Designing a minibinder against an amidohydrolase family protein

The target is an amidohydrolase family protein from Dethiosulfatibacter aminovorans.

Target sequence: MDASIIFINGNIVTMDNGMIAEALAVENERILYVGDNSQAMKYLSVDTCVVNLKGKTITPVYNRTNPLGFIDDILREAAESNKDNRIYELLESMTLKASRDKKTGMIREGYLADIVVLDSNPLVLSFEMLESINLESVYIDGSLVYEATKREI

Starting binder sequence: MEYVDEISEGIFILFYRDLKEEGYSDEEIDERMKNAIRSYLRHEYPDDSEVNEDLVKEVLEEVKEKAQ

The predicted pose of the binder on its target:
Amino acid sequence: MDASIIFINGNIVTMDNGMIAEALAVENERILYVGDNSQAMKYLSVDTCVVNLKGKTITPVYNRTNPLGFIDDILREAAESNKDNRIYELLESMTLKASRDKKTGMIREGYLADIVVLDSNPLVLSFEMLESINLESVYIDGSLVYEATKREI
Amino acid sequence: MEYVDEISEGIFILFYRDLKEEGYSDEEIDERMKNAIRSYLRHEYPDDSEVNEDLVKEVLEEVKEKAQ
């Protein structure tokens, strides 16, 4: 199988049984492979775009109709749960809701490539620091739908 | 080196070694490695005229040297 995009050198927060991966290969609209850098590179073809994440974080998109709303989704989940502010538990709750269709809400082989590239890892931040995260890019069905302006630091 | 950070260079080295272990011909390895390096460089430096086939070949030769 040949990837259309391979992301390497990243922190891939899959939300699939707590797995954290380094790399992600996308074939058209679907996730082809998620795992190790060198294994992902085996899906390379002449048309593949190789993206160096430089240690940045990928998460699933939880709401396809507002895919730039990653931070707002977490804040809304926290308010609705009236529970603690443990980010991983909030993401698990969001994942349970989003992944009911068994096609989205996780980074898993065969799922839709609906992903957000973040400049930092939400799982190592305090809840109060969430709004400091910047979305660098967003992909829906494996296609880039948002990219931050490169004039930023 | 200059255009490829240390971590990414390590990834290319591992990819090269994997292709060698799987028994691809030298020609096939060169083509796959060049494609990977070219795609990486074009994404990292989309408007840089210094990113050309000579640079891709230079990076590949450095990867091969360090993979020995």

Every structure and every effect on binding described here is a computer prediction, not a measurement.

1. The first mutant is p.Ile11Val, in the binder's helix 1, where Ile11 rests against target Ile8, Asn9 and Asn37. For this binder, the edit is predicted to be binding-neutral, so the starting design remains the current lead. Valine, one carbon shorter, reaches only Asn37, while binder Ser8 gains a hydrogen bond to target Asn9. The loss and the gain may roughly cancel.

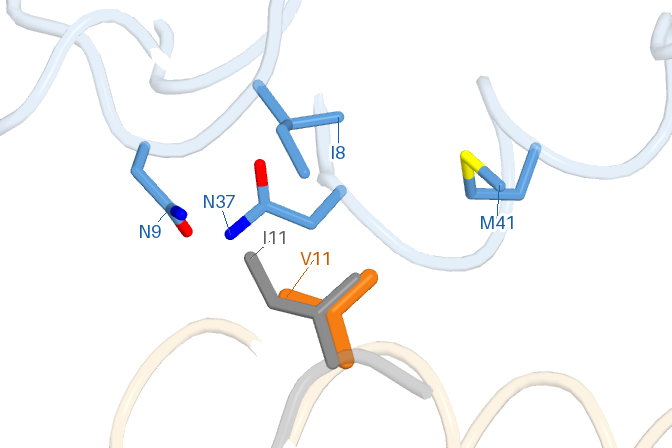
The p.Ile11Val edit beside target Ile8, Asn9, Asn37 and Met41, with the old side chain in gray, the new one in orange and target residues in blue. Throughout, dashed lines are the polar contacts of just the one model drawn; the text counts only contacts that most of the models share.

2. Next comes p.Ser39Trp, in helix 2. Binder Ser39 hydrogen-bonds to the backbone of target Thr48 and Val50 and also leans on Val50. With p.Ser39Trp, modelled binding comes out far weaker than for the current lead, and the edit is dropped. The mutant cannot be placed reliably on the target. A serine this close to the target's backbone probably leaves too little room for a large, rigid indole.

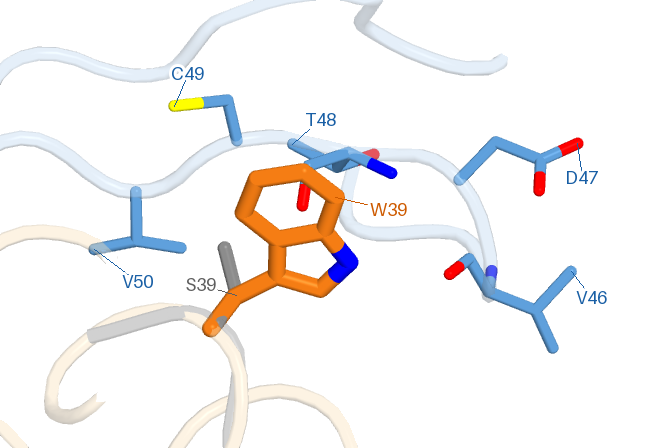
The p.Ser39Trp mutant laid onto the earlier design's pose, with target Val46 through Val50.

3. The edit p.Arg42Lys changes a helix 2 residue that has no lasting contact with the target. The variant's affinity is estimated to be close to that of the current lead, which stays in place. Lysine makes no stable contact either. Exchanging one long, positive side chain for another presumably matters little at a position outside the interface.

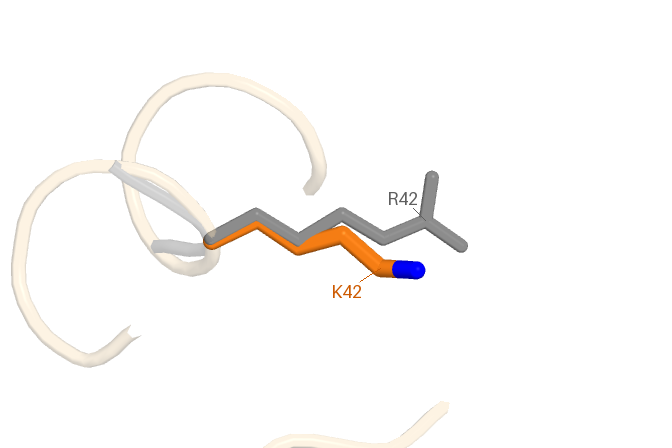
The p.Arg42Lys edit, with no target residue near enough to be drawn.

4. In p.Tyr40Asp, the residue replaced is a helix 2 tyrosine that lies against target Val50 and Asn52 and hydrogen-bonds to Asn52. For this binder, the edit is predicted to hinder binding severely, and it is rejected. No dependable binding arrangement emerges. Aspartate removes the broad aromatic surface and puts a charge beside a hydrophobic valine, where shedding water is likely to be costly.

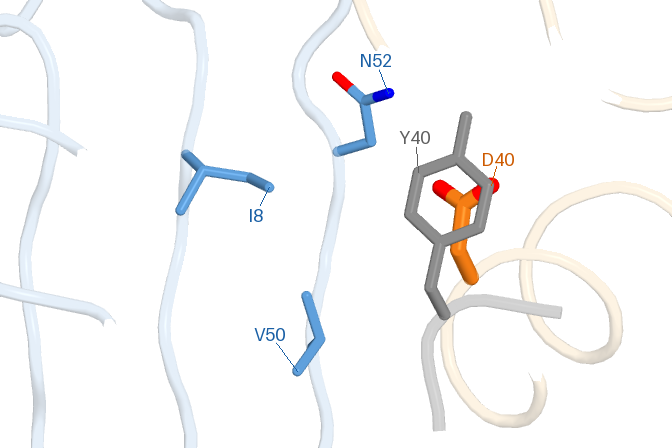
The p.Tyr40Asp edit with target Ile8, Val50 and Asn52.

5. The mutant p.Ser39Ala returns to the binder serine that hydrogen-bonds to the backbone of target Thr48 and Val50. With p.Ser39Ala, predicted binding comes out stronger than for the current lead, and this mutant takes over. Alanine gives up the hydrogen bonds but still nestles against Val50. A snug fit seems to count for more here than the hydroxyl does, and alanine also favors helix formation more than serine. A hydrogen bond in a model is not necessarily a net gain, since both partners must first give up water.

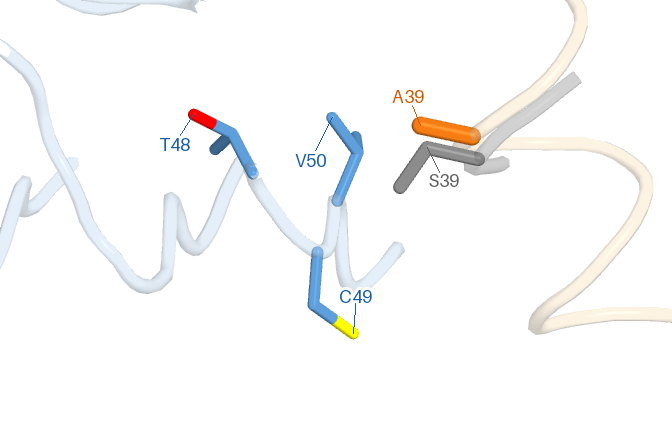
The p.Ser39Ala edit with target Thr48, Cys49 and Val50.

6. Two helix 2 edits come together in p.Arg32Ala/p.Glu44Lys. Binder Arg32 only grazes target Lys42 and Leu44, while binder Glu44 forms a salt bridge with target Lys54. The variant's affinity is estimated to be far lower than that of the current lead, so neither edit is kept. Its position on the target is uncertain. Facing Lys54 with another lysine would turn attraction into repulsion, which is a plausible cause, but the effect cannot be separated from that of removing Arg32.

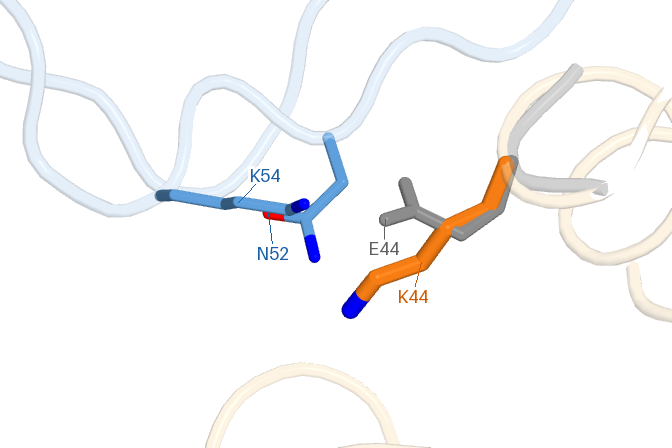
The p.Glu44Lys edit in the double mutant, laid onto the earlier design's pose, with target Asn52 and Lys54.

7. The edit p.Glu22Arg lies in helix 1, where binder Glu22 makes a salt bridge with target Lys42. For this binder, it is expected to hinder binding greatly, and the current lead stands. The model finds no convincing way to dock the mutant. Since this edit comes alone, the inference is more direct: the target's lysine probably needs an acidic partner and repels an arginine.

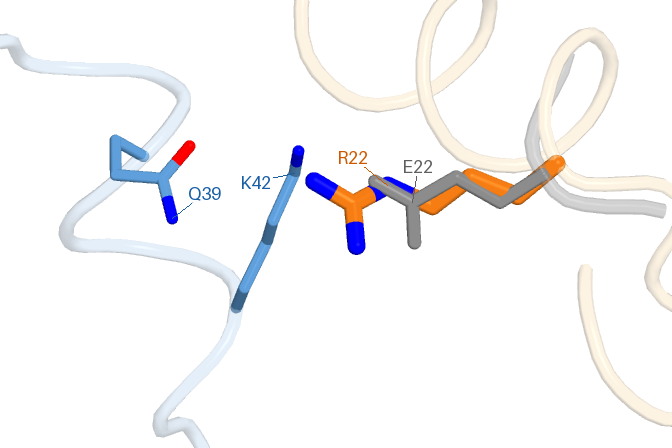
The p.Glu22Arg mutant laid onto the earlier design's pose, with target Gln39 and Lys42.

8. The mutant p.Phe12Leu alters a helix 1 residue that, in the current lead, presses against target Met41. With p.Phe12Leu, computed binding comes out weaker than for the current lead, and the edit is set aside. Leucine holds no consistent contact with the target, and binder Tyr40 also loses touch with target Val50. Being hydrophobic is apparently not enough: the ring may be needed both to reach Met41 and to support the surrounding interface.

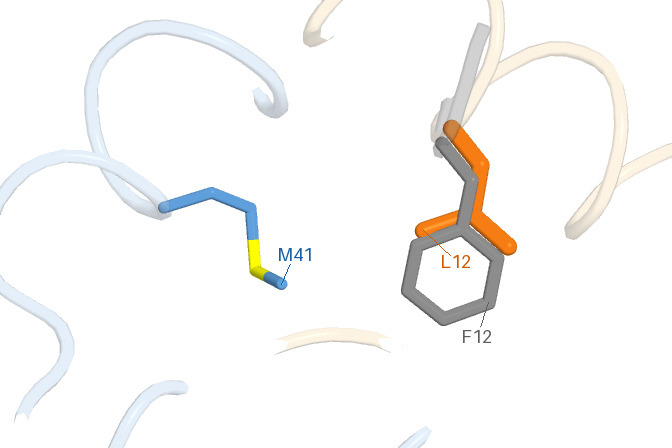
The p.Phe12Leu edit with target Met41.

9. In p.Ala36Met, the edit falls on a helix 2 alanine that sits against target Leu44. The variant's affinity is estimated to be much lower than that of the current lead, and it goes no further. No trustworthy complex is obtained. Although methionine suits a leucine neighbor chemically, a gap that a single methyl group already spans probably cannot take a long side chain.

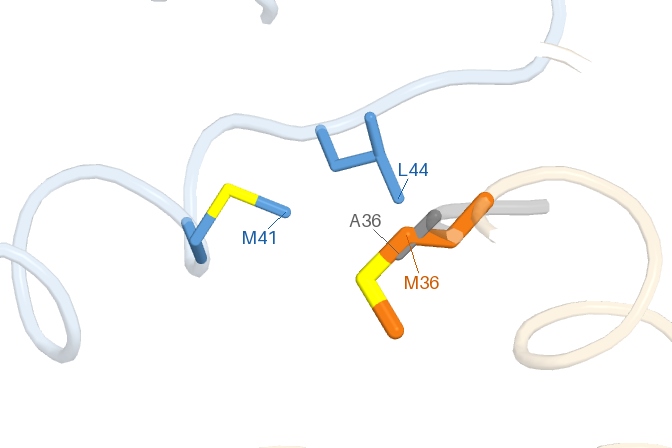
The p.Ala36Met edit with target Met41 and Leu44.

10. The edit p.Phe12Gly revisits the binder phenylalanine that contacts target Met41. For this binder, it is predicted to hinder binding severely, so Phe12 stays. The mutant has no well-defined placement on the target. Glycine removes the side chain entirely and may also loosen helix 1. The order of phenylalanine, then leucine, then glycine suggests that the penalty grows as hydrophobic bulk is taken away.

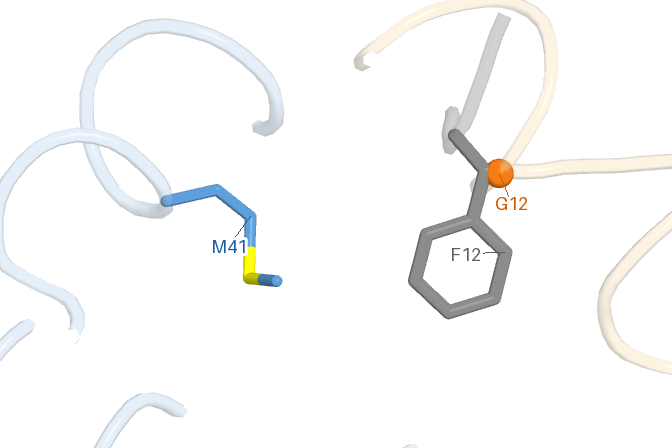
The p.Phe12Gly edit with target Met41.

11. The mutant p.Tyr40Phe removes just the hydroxyl from the binder tyrosine that touches target Val50 and hydrogen-bonds to Asn52. With p.Tyr40Phe, predicted binding comes out about equal to that of the current lead, which keeps its tyrosine. The new ring contacts target Ile8 and Asn52. Elsewhere, binder Asp5 loses its hydrogen bond to Asn52, and binder Ile11 loses contact with Ile8. Set beside the aspartate mutant, this suggests that the ring matters much more than the hydroxyl.

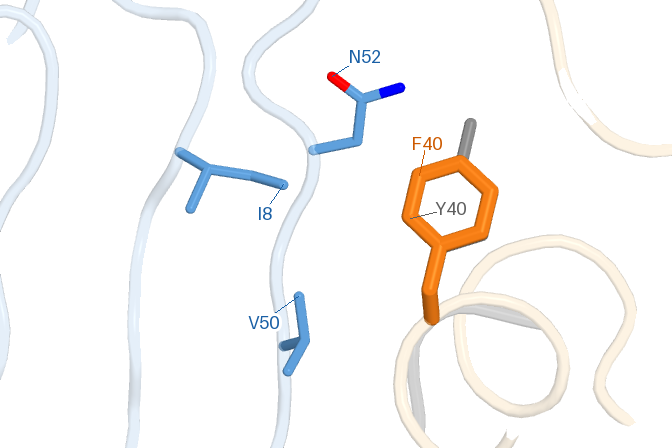
The p.Tyr40Phe edit with target Ile8, Val50 and Asn52.

12. The edit p.Phe15Ile replaces a helix 1 ring that lies across target Met41 and Lys42. The variant's affinity is estimated to be far below that of the current lead, and the edit is discarded. The prediction does not settle on a credible complex. Isoleucine is shorter and branches close to the backbone, so it probably cannot cover the methionine and the lysine's hydrocarbon stem as a flat ring does.

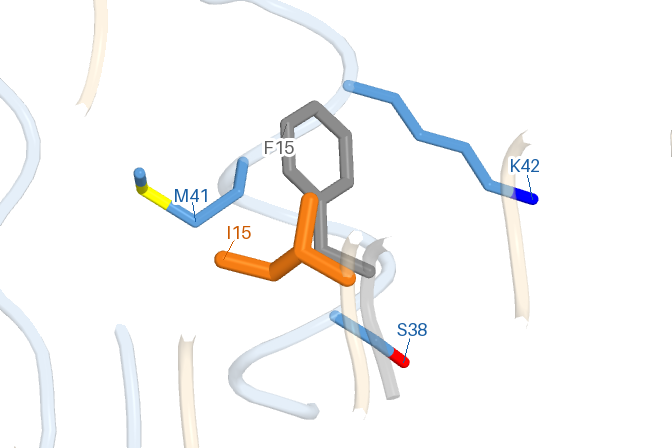
The p.Phe15Ile edit with target Ser38, Met41 and Lys42.

13. Now p.Ile11Val is tried on the binder carrying Ala39, where Ile11 again touches target Ile8, Asn9 and Asn37. For this binder, the edit is predicted to help binding, and the mutant becomes the current lead. Valine keeps only the Asn37 contact, and binder Ser8 gains a hydrogen bond to target Asn9. These are the same changes as in the first mutant, so the contacts do not explain the different outcome. The edit's value may depend on Ala39, or the difference may reflect variation between predictions.

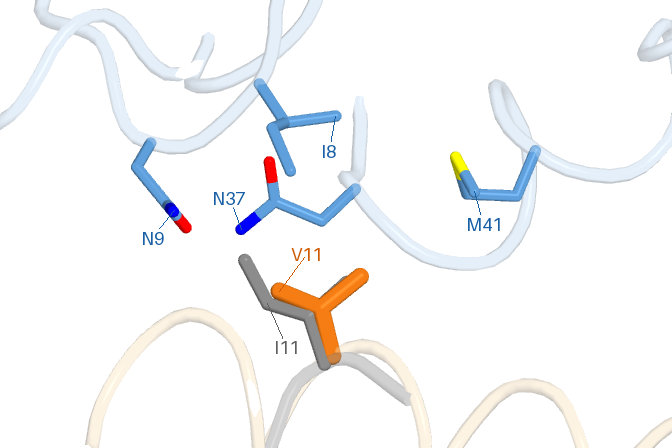
The p.Ile11Val edit in the Ala39 binder, with target Ile8, Asn9, Asn37 and Met41.

14. The mutant p.Ile7Gln changes a helix 1 isoleucine that rests on target Asn9. With p.Ile7Gln, modelled binding comes out stronger than for the current lead, and the edit is carried forward. Glutamine meets the same asparagine with no new hydrogen bond, so the contacts alone offer no explanation. A polar, helix-friendly side chain may simply be more comfortable than isoleucine beside a polar target loop.

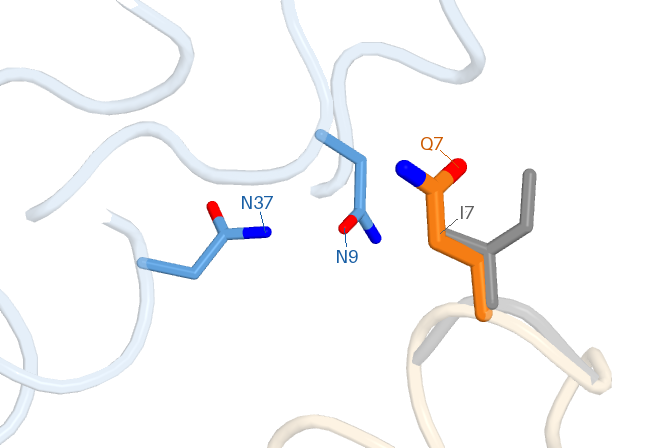
The p.Ile7Gln edit with target Asn9 and Asn37.

15. In p.Leu14Met, the old helix 1 residue only brushes target Ser38. The variant's affinity is estimated to be close to that of the current lead, so Leu14 is retained. Methionine makes the same glancing contact. An exchange between hydrophobic side chains of similar size probably has little to alter at the fringe of the interface.

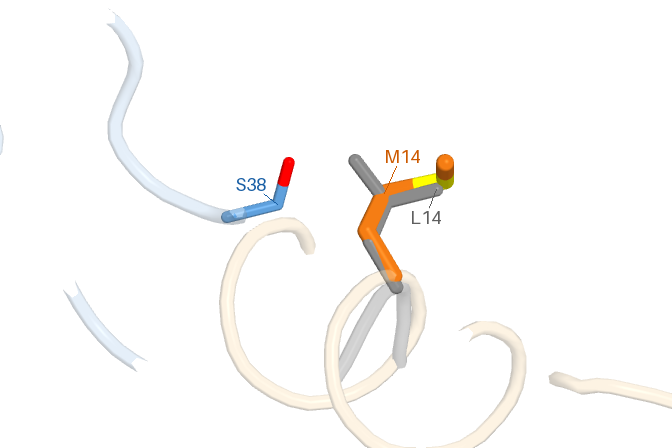
The p.Leu14Met edit with target Ser38.

16. The mutant p.Glu22Asp/p.Ala36Gly shortens a side chain in each of helices 1 and 2. Binder Glu22 pairs with target Lys42, and binder Ala36 sits against target Leu44. For this binder, the pair of edits is predicted to help binding, and both enter the current lead. Asp22 preserves the salt bridge, Gly36 lightly skims target Met41, Leu44 and Val50, and binder Phe15 now reaches Leu44. Removing the methyl may let the surfaces settle closer, consistent with the crowding inferred for methionine at position 36. Neither edit is tested alone, however, so neither can take the credit.

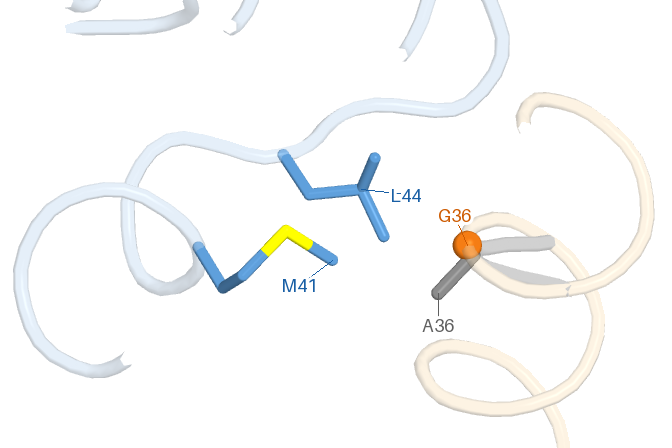
The p.Ala36Gly edit in the double mutant, with target Met41 and Leu44.

17. The next pair is p.Ser8Ile/p.His43Ile. Binder Ser8, in helix 1, hydrogen-bonds to target Asn9 and Asn52, while binder His43, in helix 2, lies against target Cys49 and Val51. With both edits, computed binding comes out far weaker than for the current lead, and both are rejected. The binder's new Ile8 touches the target's Ile8 but forms neither hydrogen bond, and Ile43 reaches only Cys49. Binder Asp5 and Tyr40 also lose their hydrogen bonds to Asn52, and binder Phe15 shifts from target Leu44 to Lys42. Dismantling the polar network around Asn52 is a likely cause, though each edit's share is unknown.

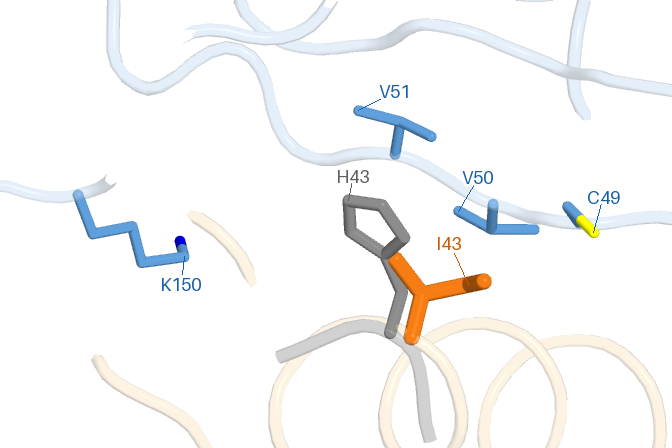
The p.His43Ile edit in the double mutant, with target Cys49, Val50, Val51 and Lys150.

18. The edit p.Ala39Arg replaces the helix 2 alanine that nestles against target Val50. The variant's affinity is estimated to be lower than that of the current lead, so Ala39 stays. Arginine touches target Asp47, Thr48 and Val50 and hydrogen-bonds to the Thr48 backbone, while binder Asn35 gains a hydrogen bond to the backbone of target Ser45. More contacts need not mean a better design. A flexible arginine can probably bend out of a tight space more easily than tryptophan, but still fits less well than alanine.

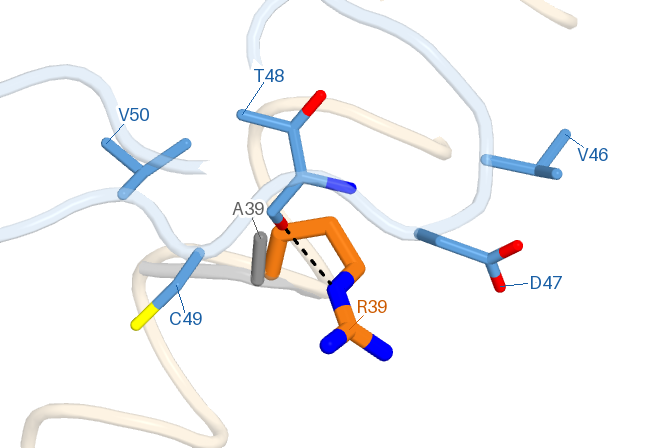
The p.Ala39Arg edit with target Val46 through Val50.

The best design overall is mutant 16, which carries p.Ile7Gln/p.Ile11Val/p.Glu22Asp/p.Ala36Gly/p.Ser39Ala relative to the start. It is predicted to bind far better than the starting design, and its interface is modelled with confidence.

Final binder sequence: MEYVDEQSEGVFILFYRDLKEDGYSDEEIDERMKNGIRAYLRHEYPDDSEVNEDLVKEVLEEVKEKAQ

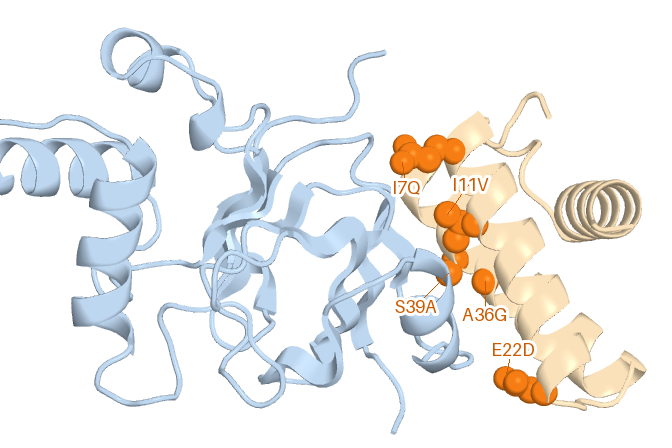
The whole final complex, with the target in pale blue, the binder in pale orange and the side chains that differ from the start as orange spheres.

For this target, the predictions favor aromatic rings at three binder positions: Phe12 against target Met41, Phe15 against Met41 and Leu44, and tyrosine or phenylalanine at 40, near target Ile8, Val50 and Asn52. They favor very small residues where helix 2 approaches the target, with alanine at 39 against Val50 and alanine or glycine at 36 beside Leu44.

Around these contacts, the favored design places acids opposite the target's lysines: aspartate or glutamate at 22 for Lys42, and Glu44 for Lys54. It keeps Asp5, Ser8 and Tyr40 hydrogen-bonded to target Asn52, and His43 against target Cys49 and Val51, although the evidence for Ser8, His43 and Glu44 comes from paired edits. Glutamine at 7 is preferred beside target Asn9, as is valine at 11 beside Asn37, with less certainty. Binder positions 14 and 42 tolerate the conservative exchanges tried.

The predictions argue against bulk at 36 or 39, loss of the rings at 12, 15 or 40, positive charge facing the target's lysines, and hydrophobic replacements that disrupt the hydrogen bonds around Asn52.